The target is an acyltransferase from an unclassified Scytonema.

Target sequence: MLLLDASKAGNKISLGDDVWLYDNVRLTGDGINARISIKEEVTLDRGTDIKAHDSGWVEIGRRTYVGPYCCFAGPGHIKIGEECMIASHTGIYANNHNFADLTRPMKSQGVTSKGIVIENDCWLGTGVKVLDGVRIGCGSVIGAGAVVTKDIPPYSIAVGVPARVIAQRGDN

Starting binder sequence: GVVILTSEQWDQLMEAMKEAMEKYAEKNGIKNPRAAAASDDFFAFMEAFFEALESEDFDFEKAMELAR

Predicted structure:
Amino acid sequence: MLLLDASKAGNKISLGDDVWLYDNVRLTGDGINARISIKEEVTLDRGTDIKAHDSGWVEIGRRTYVGPYCCFAGPGHIKIGEECMIASHTGIYANNHNFADLTRPMKSQGVTSKGIVIENDCWLGTGVKVLDGVRIGCGSVIGAGAVVTKDIPPYSIAVGVPARVIAQRGDN
Amino acid sequence: GVVILTSEQWDQLMEAMKEAMEKYAEKNGIKNPRAAAASDDFFAFMEAFFEALESEDFDFEKAMELAR
């Protein structure tokens, strides 16, 4: 079942030309003024779930492929560039929970976010996790299962938990 | 340390990754080759090459041959 849900308070989902949405894809604009923008020739494969929150947005650039069972979640902004290859089960999580006030439960302290940017021509392996505040530079490759906690330079290969750069193009 | 690839080596690697994806899609009758990015064959290519990158005896031509 395909779900496009932006029925409340100024939330908006925009689809470019020739977008392909496969089985059980879910796009949700939640809260107020959330936006999801899927540019032309993007494919979202089976079971992928994208949720933007309150004034946050998710943008996926043209010709990017998002594999099955990926999860992209705000409230921070998520920008994925053009021509990216996002393999299955990849999570992009632009959120952090506040827990600085020890006198209250963690869930009551709200959520803050810095946002995530994945530049053009990136290739993310299966099961990659990208955490809040990260920029992955253009042309970079992230190995399967990696957890990206810090920025990755352009034209780099990074692997592991936490992800570390193991190769770079020499003319960066 | 971090392996530094020449621009030519980098381009060869990226082309090989695309070719592996396209061959898998053709072999399995998948019309969209991008869907092959989740294939076991594609992961085997990636894992073999990345393992070679981490070795102390890294040889680009050998790593490409093994991944192929």

Every structure and binding outcome here is a computed prediction, and none comes from an assay.

Q: The first step changes the binder with V2H, V3F and N32F. Loop residue V2 lies against target residues V165 through Q168, strand residue V3 pairs its backbone with target I166 and Q168 and touches A167, and loop residue N32 grazes target T43 and Y65. Is predicted binding weaker or stronger than for the reference, the best design so far?

A: Far weaker, so the starting design remains the reference. H2 adds a hydrogen bond to target Q168 and F3 keeps the backbone pairing, but both lose target A167. F32 finds no lasting partner, and binder R34 loses its hydrogen bond to the target's R63 backbone. Bulky rings may fit poorly here, though no single change can be blamed.

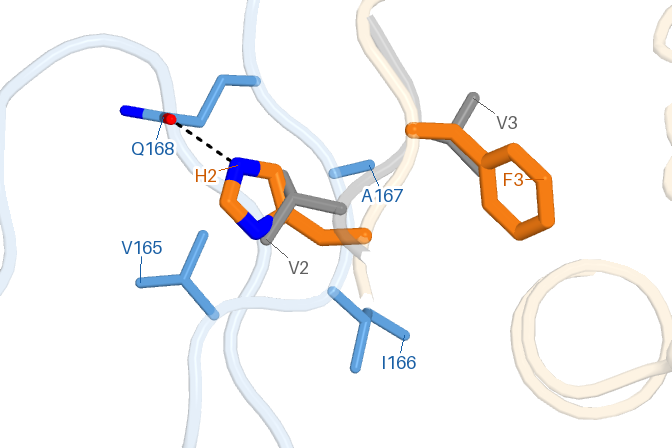
V2H and V3F beside target V165, I166, A167 and Q168, with old side chains gray, new ones orange and target residues blue. These views use one predicted model apiece and draw its polar contacts as dashes; the text counts only contacts that most of the models share.

Q: W10, in the binder's first helix, nestles against target Y155, S156, I157, Q168 and R169. Is the W10N variant predicted to bind less or more avidly?

A: Far less avidly, and the change is discarded. The binder no longer has a reliably modelled position on the target. A small amide probably cannot cover the surface that the broad indole ring buries, which suggests W10 is an anchor.

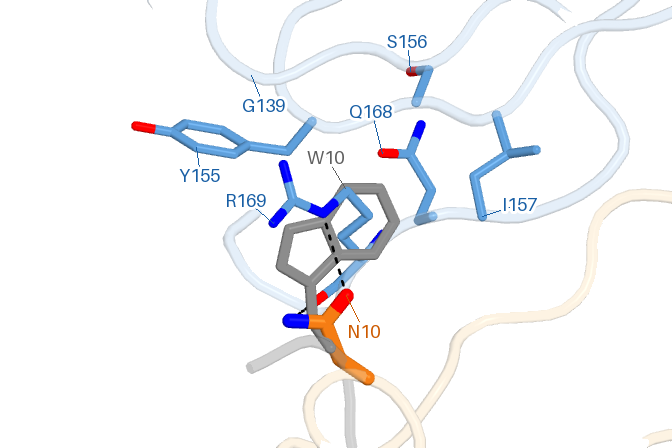
W10N with target Y155, S156, I157, Q168 and R169.

Q: Next come N32A, F42Y and E54D. Binder N32 brushes target T43 and Y65. In the third helix, F42 rests on target W123, while E54 forms a salt bridge with target R164 and touches I166. Is the set a gain or a loss for predicted binding?

A: A large loss, so the reference stands. Y42 still meets target W123, but neither A32 nor D54 holds a contact. Aspartate keeps the charge yet may be too short to reach target R164, although the three changes are not tested apart here.

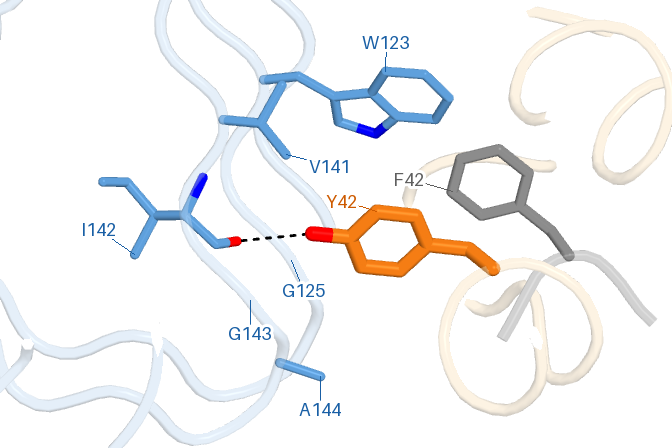
F42Y with target W123, V141 and A144.

Q: A37, in the binder's second helix, only skims target A87 and W123. Would passing over A37Q mean missing a better predicted binder?

A: No, it is expected to bind about the same, and A37 stays. The glutamine settles against target M85, A87 and W123. There is evidently room, but burying a polar amide on this largely nonpolar patch may cost as much as it earns.

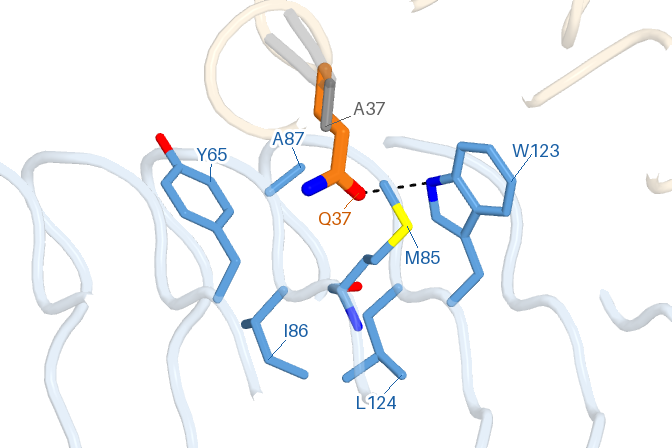
A37Q with target M85, A87 and W123.

Q: Its neighbor A38 lightly touches target S88 and T126. What predicted outcome would you anticipate from A38N?

A: An improvement, and this becomes the reference. N38 lies against target S88 and hydrogen bonds to its backbone and to target Y65. A short amide seems well matched to polar groups that alanine cannot engage.

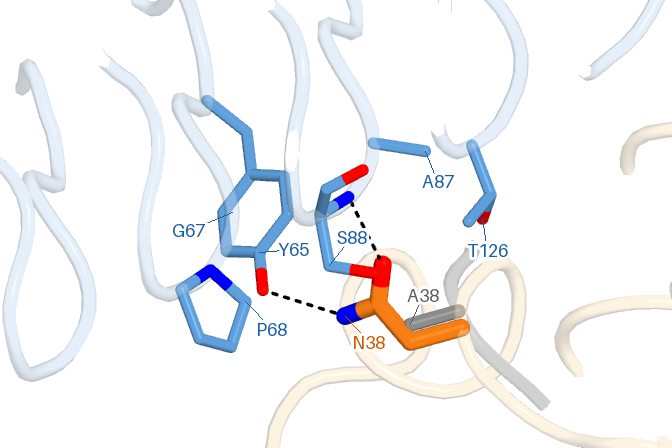
A38N with target Y65, S88 and T126.

Q: Consider T6S, A35Q and A52E. Binder T6, in a loop, and A52, in the third helix, have no lasting target contact, while second-helix A35 grazes target D45 and Y65. Does the set give the target a stronger predicted partner?

A: No, an equivalent one, and none of it is kept. Q35 hydrogen bonds to target Y22 and D45 and leans on Y65, S6 just reaches target R169, and E52 stays free. The new bonds may merely replace bonds to water.

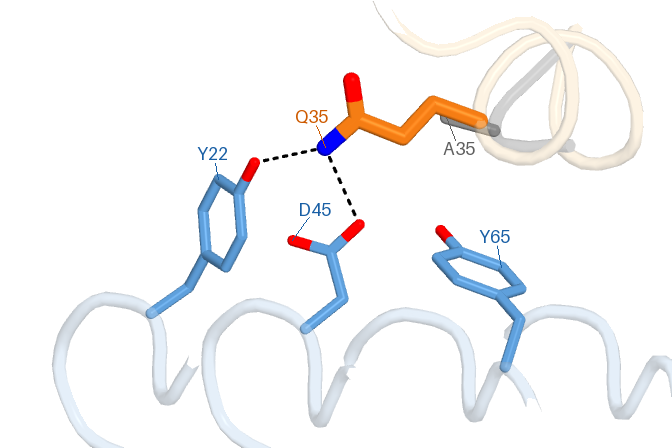
A35Q with target Y22, D45 and Y65.

Q: F50, in the binder's third helix, covers target G143, I157 and V159. Would the modelled F50A variant bind more weakly or more strongly?

A: More weakly, so F50 stays. Alanine only skims target V159 and I166, and binder R34 loses its bond to the target's R63 backbone. Removing the ring probably leaves a hydrophobic patch unfilled.

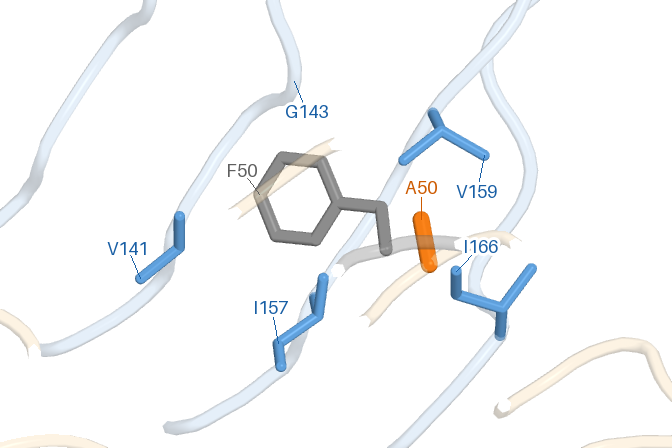
F50A with target G143, I157, V159 and I166.

Q: This step combines N32S, A37N and E54W. Binder N32 brushes target T43 and Y65, A37 brushes target M85, A87, W123 and T126, and E54 pairs with target R164 and touches I166. Is predicted binding less or more avid?

A: Far less avid, and the set is discarded. N37 touches target M85 and A87 and hydrogen bonds to W123. S32 has no steady partner, and W54 trades the salt bridge for contact with target V159. Losing that charge pair is a plausible cause, but N32 also changes in both steps that break it.

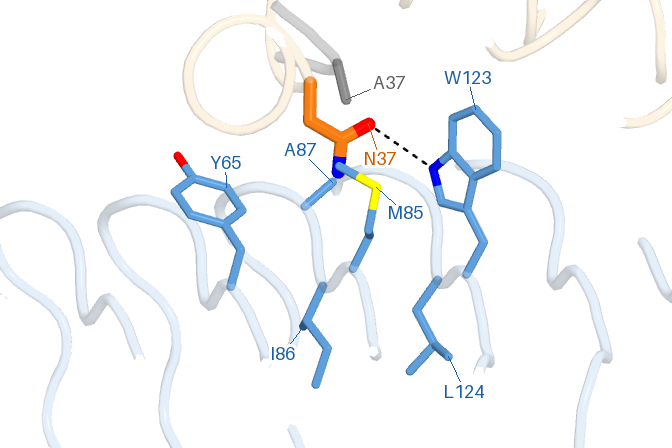
A37N with target M85, A87 and W123.

Q: R34, in the binder's second helix, hydrogen bonds to the backbone of target R63 and lies along Y65 and M85. Is R34D a predicted gain or loss?

A: A loss, so R34 remains. D34 still touches target Y65 and M85, but the hydrogen bond is gone. An acid might seem suited to the neighborhood of target R63, yet arginine's reach and ability to donate a hydrogen bond apparently matter more.

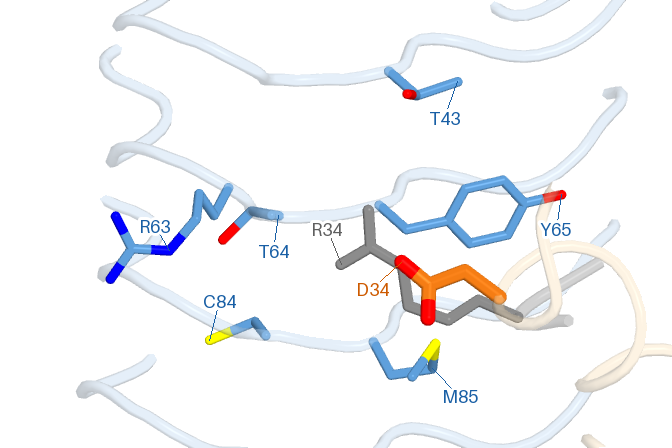
R34D with target R63, Y65 and M85.

Q: Binder N38 hydrogen bonds to target Y65 and the S88 backbone. Would passing over N38K mean missing a better predicted binder?

A: No, computed binding declines, and N38 stays. Lysine gives up those bonds and touches target P68 instead. Since asparagine outdoes both alanine and lysine, the site seems to reward a polar group of the right length and shape.

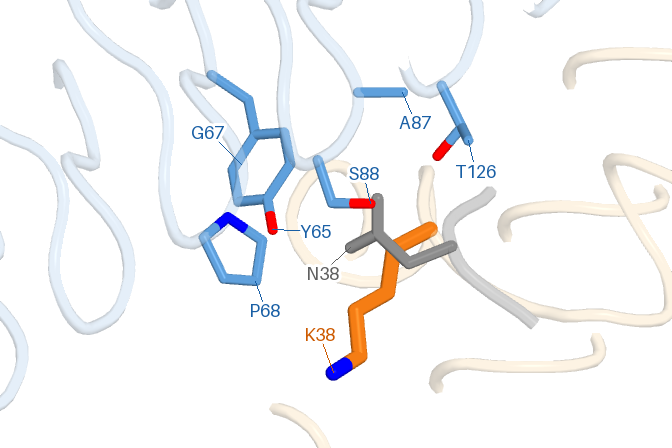
N38K with target Y65, P68 and S88.

Q: F49, in the binder's third helix, makes no steady contact with the target. What would you expect the prediction for F49V to show?

A: An improvement, which makes this the reference. V49 does not engage the target either, but neighboring binder F50 now also reaches target I166. The smaller side chain may let the helix settle differently, though the contacts offer only that hint.

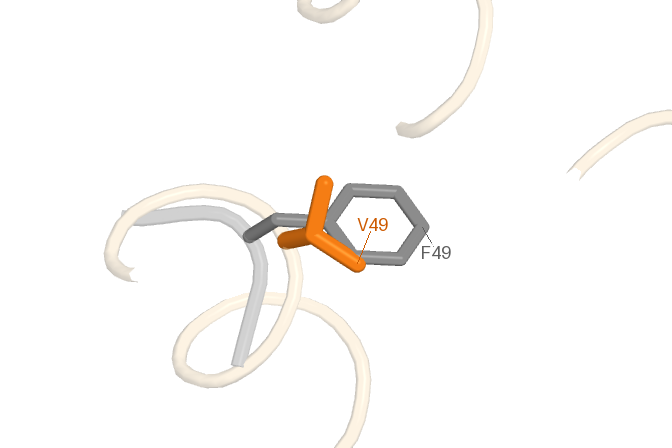
F49V, with no target residue close enough to be drawn.

Q: Now take A37I, F43I and E47A. Binder A37 skims target M85, A87 and T126. In the third helix, F43 rests on target A144 and E47 has no lasting partner. Is the result a stronger predicted partner for the target?

A: Yes, and all three changes join the reference. I37 fits against target Y65, M85, A87 and W123, whereas I43 only grazes target T126 and A47 stays free. Binder V2 loses target I166, and binder M21 loses target W123. Isoleucine plausibly suits the nonpolar patch better than glutamine does, but the credit belongs to the set.

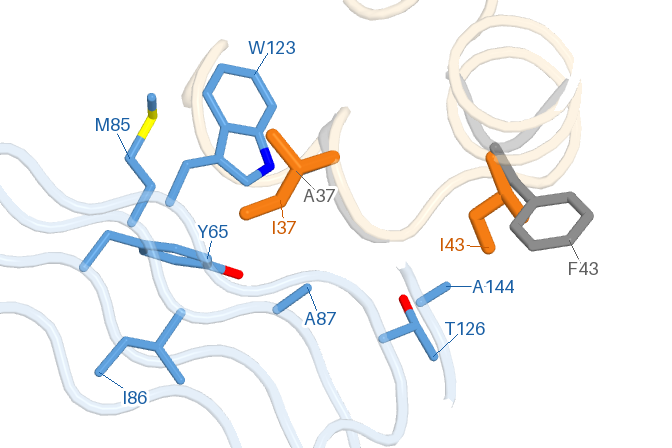
A37I and F43I with target Y65, M85, A87, W123, T126 and A144.

Q: I4, in the binder's strand, lightly touches target Q168 and G170. Would I4K make predicted binding weaker or stronger?

A: Probably neither, so I4 stays. K4 lies against target Q168, and binder L53 picks up target I157. The strand pairs through its backbone, which may explain why this side chain matters little.

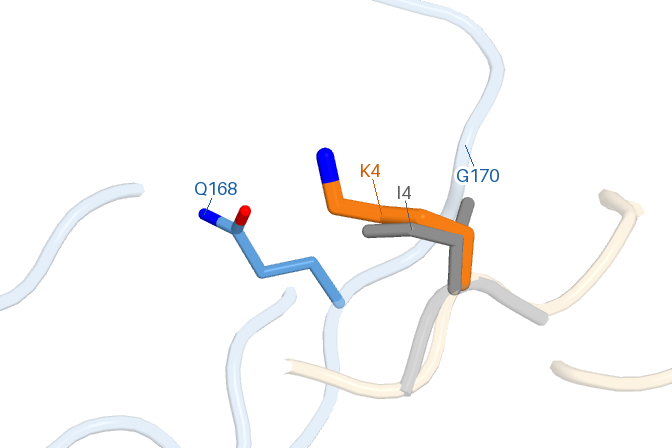
I4K with target Q168 and G170.

Q: Binder F42 rests on target W123. Is the F42N variant expected to bind less or more avidly?

A: Less avidly, and it is set aside. N42 makes no steady contact. Binder I37 also loses target W123 and binder M17 loses target V141, although binder M21 and I43 gain contacts. A small polar residue probably disturbs the hydrophobic cluster around target W123.

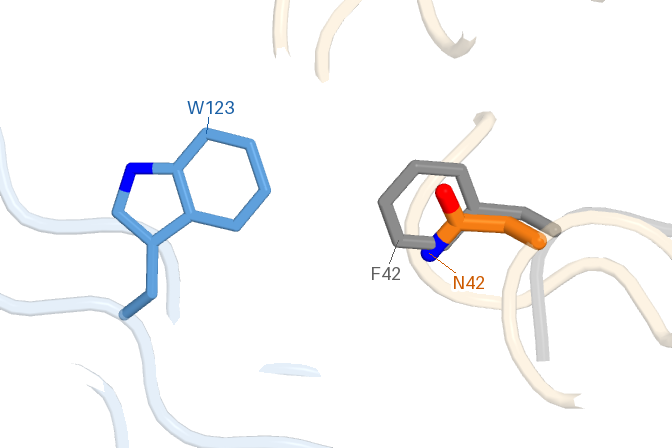
F42N with target W123.

Q: Binder loop residue T6 has no lasting hold on the target. Is T6S, now on its own, a predicted gain or loss?

A: Seemingly a wash, and T6 is retained. S6 just brushes target R169, and binder V2 regains target I166. Removing a methyl group at the rim of the interface probably alters too little to matter.

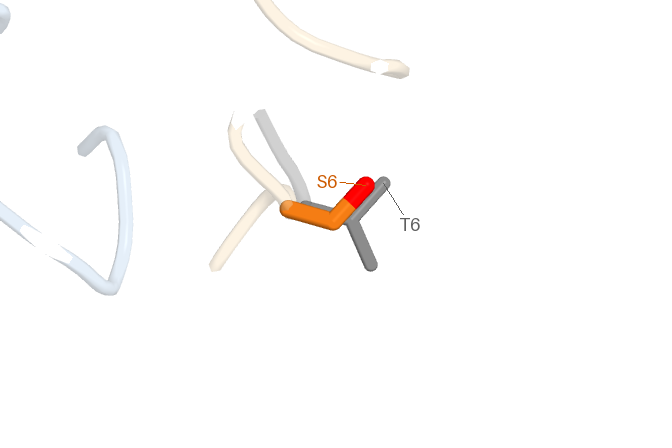
T6S, with no target residue near enough to be drawn.

Q: A35, in the binder's second helix, sits against target Y65. Would passing over A35R mean missing a better predicted binder?

A: No, it is modelled to bind about the same, so the reference holds. R35 forms a salt bridge with target D45 and lies on Y22 and Y65. Meanwhile binder F50 and L53 lose target I166, and L53 loses A167 too, which may offset the gain. As with glutamine, extra polar contacts here bring no evident benefit.

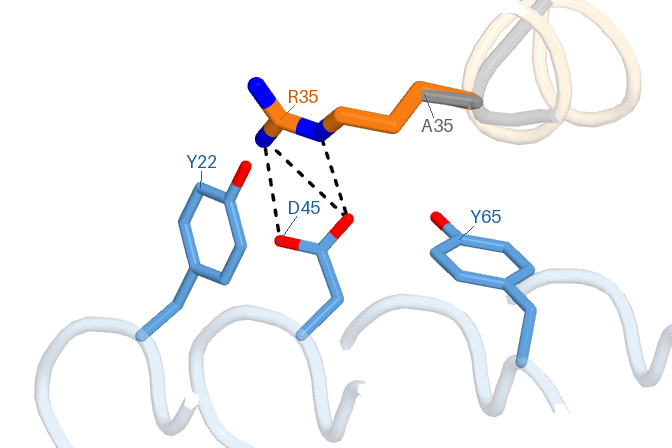
A35R with target Y22, D45 and Y65.

Q: Q9, in the binder's first helix, has no steady target contact. What predicted effect would you anticipate from Q9E?

A: Essentially none, and Q9 stays. Binder V2 regains target I166, but E9 itself finds no partner, so the added charge probably just faces solvent.

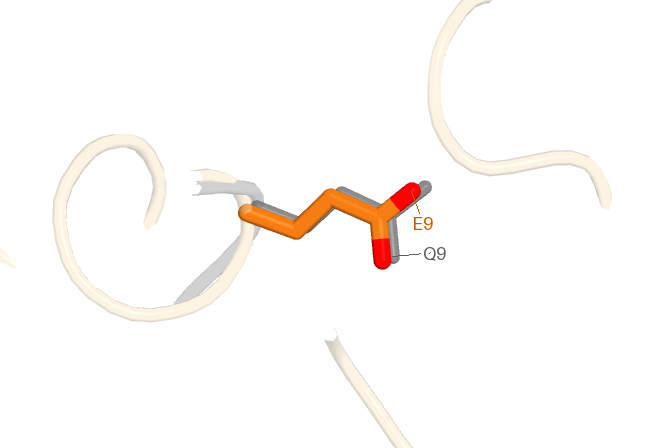
Q9E, with no target residue within drawing range.

Q: Back at binder F42, which leans on target W123, does F42M give the target a stronger predicted partner?

A: No, an equivalent one, and it is not adopted. M42 has no lasting target contact, but binder M46 now meets target W123, amid smaller gains and losses elsewhere. Unlike asparagine, methionine may supply enough nonpolar bulk to hold the cluster together.

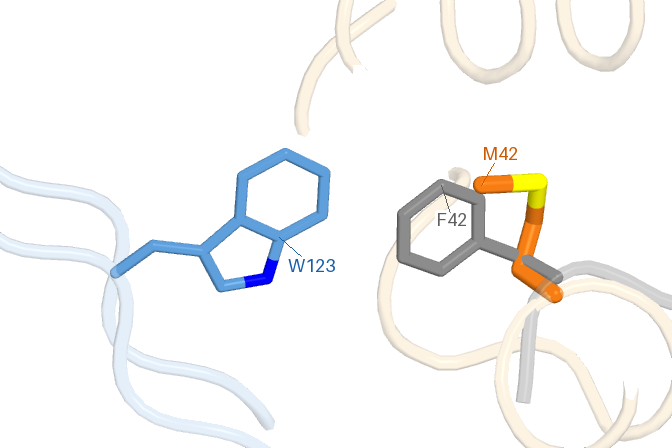
F42M with target W123.

Q: Would F42Y alone, replacing that same binder ring against target W123, make predicted binding weaker or stronger?

A: Roughly equal, so F42 remains. Y42 keeps the contact with target W123, and its hydroxyl appears harmless. This points to N32A or E54D as the source of the earlier loss, though the reference has changed since then.

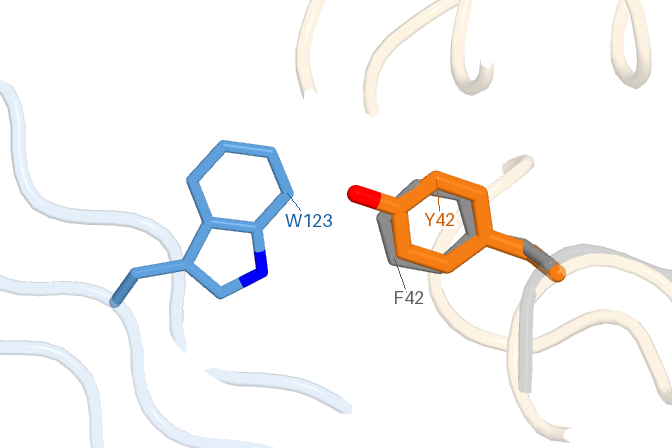
F42Y with target W123.

The best design overall carries A37I, A38N, F43I, E47A and F49V. It is predicted to bind far better than the start, with a confidently modelled interface.

Final binder sequence: GVVILTSEQWDQLMEAMKEAMEKYAEKNGIKNPRAAINSDDFIAFMAAVFEALESEDFDFEKAMELAR

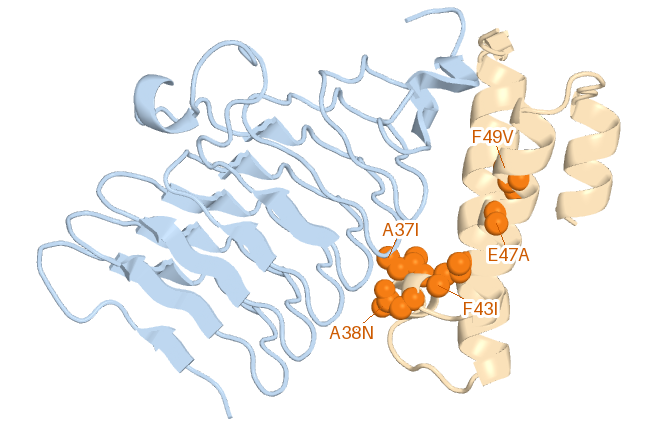
The final complex, with the target pale blue, the binder pale orange and side chains that differ from the start as orange spheres.

The predictions favor a binder that pairs its strand, through V3 and L5, with the backbone of target I166, Q168 and G170, and covers the adjoining surface with large nonpolar side chains. Binder W10 against target Y155 through I157 and binder F50 against target I157 and V159 both suffer when shrunk. Near target W123, binder position 42 accepts phenylalanine, tyrosine or methionine but fares worse with asparagine. Isoleucine at binder position 37 fills the patch around target M85 and A87, though its support comes only from a combined change. Away from the target, valine is preferred to phenylalanine at binder position 49.

The favored polar contacts are specific: binder N38 to target Y65 and the S88 backbone, and binder R34 to the target's R63 backbone. Lysine at 38 and aspartate at 34 are best avoided. It also seems prudent to keep binder V2, V3, N32 and the salt bridge from binder E54 to target R164, since every combination that alters them is predicted to bind far worse. The polar or charged changes tried at binder positions 4, 6, 9 and 35 offer little, even when they add contacts.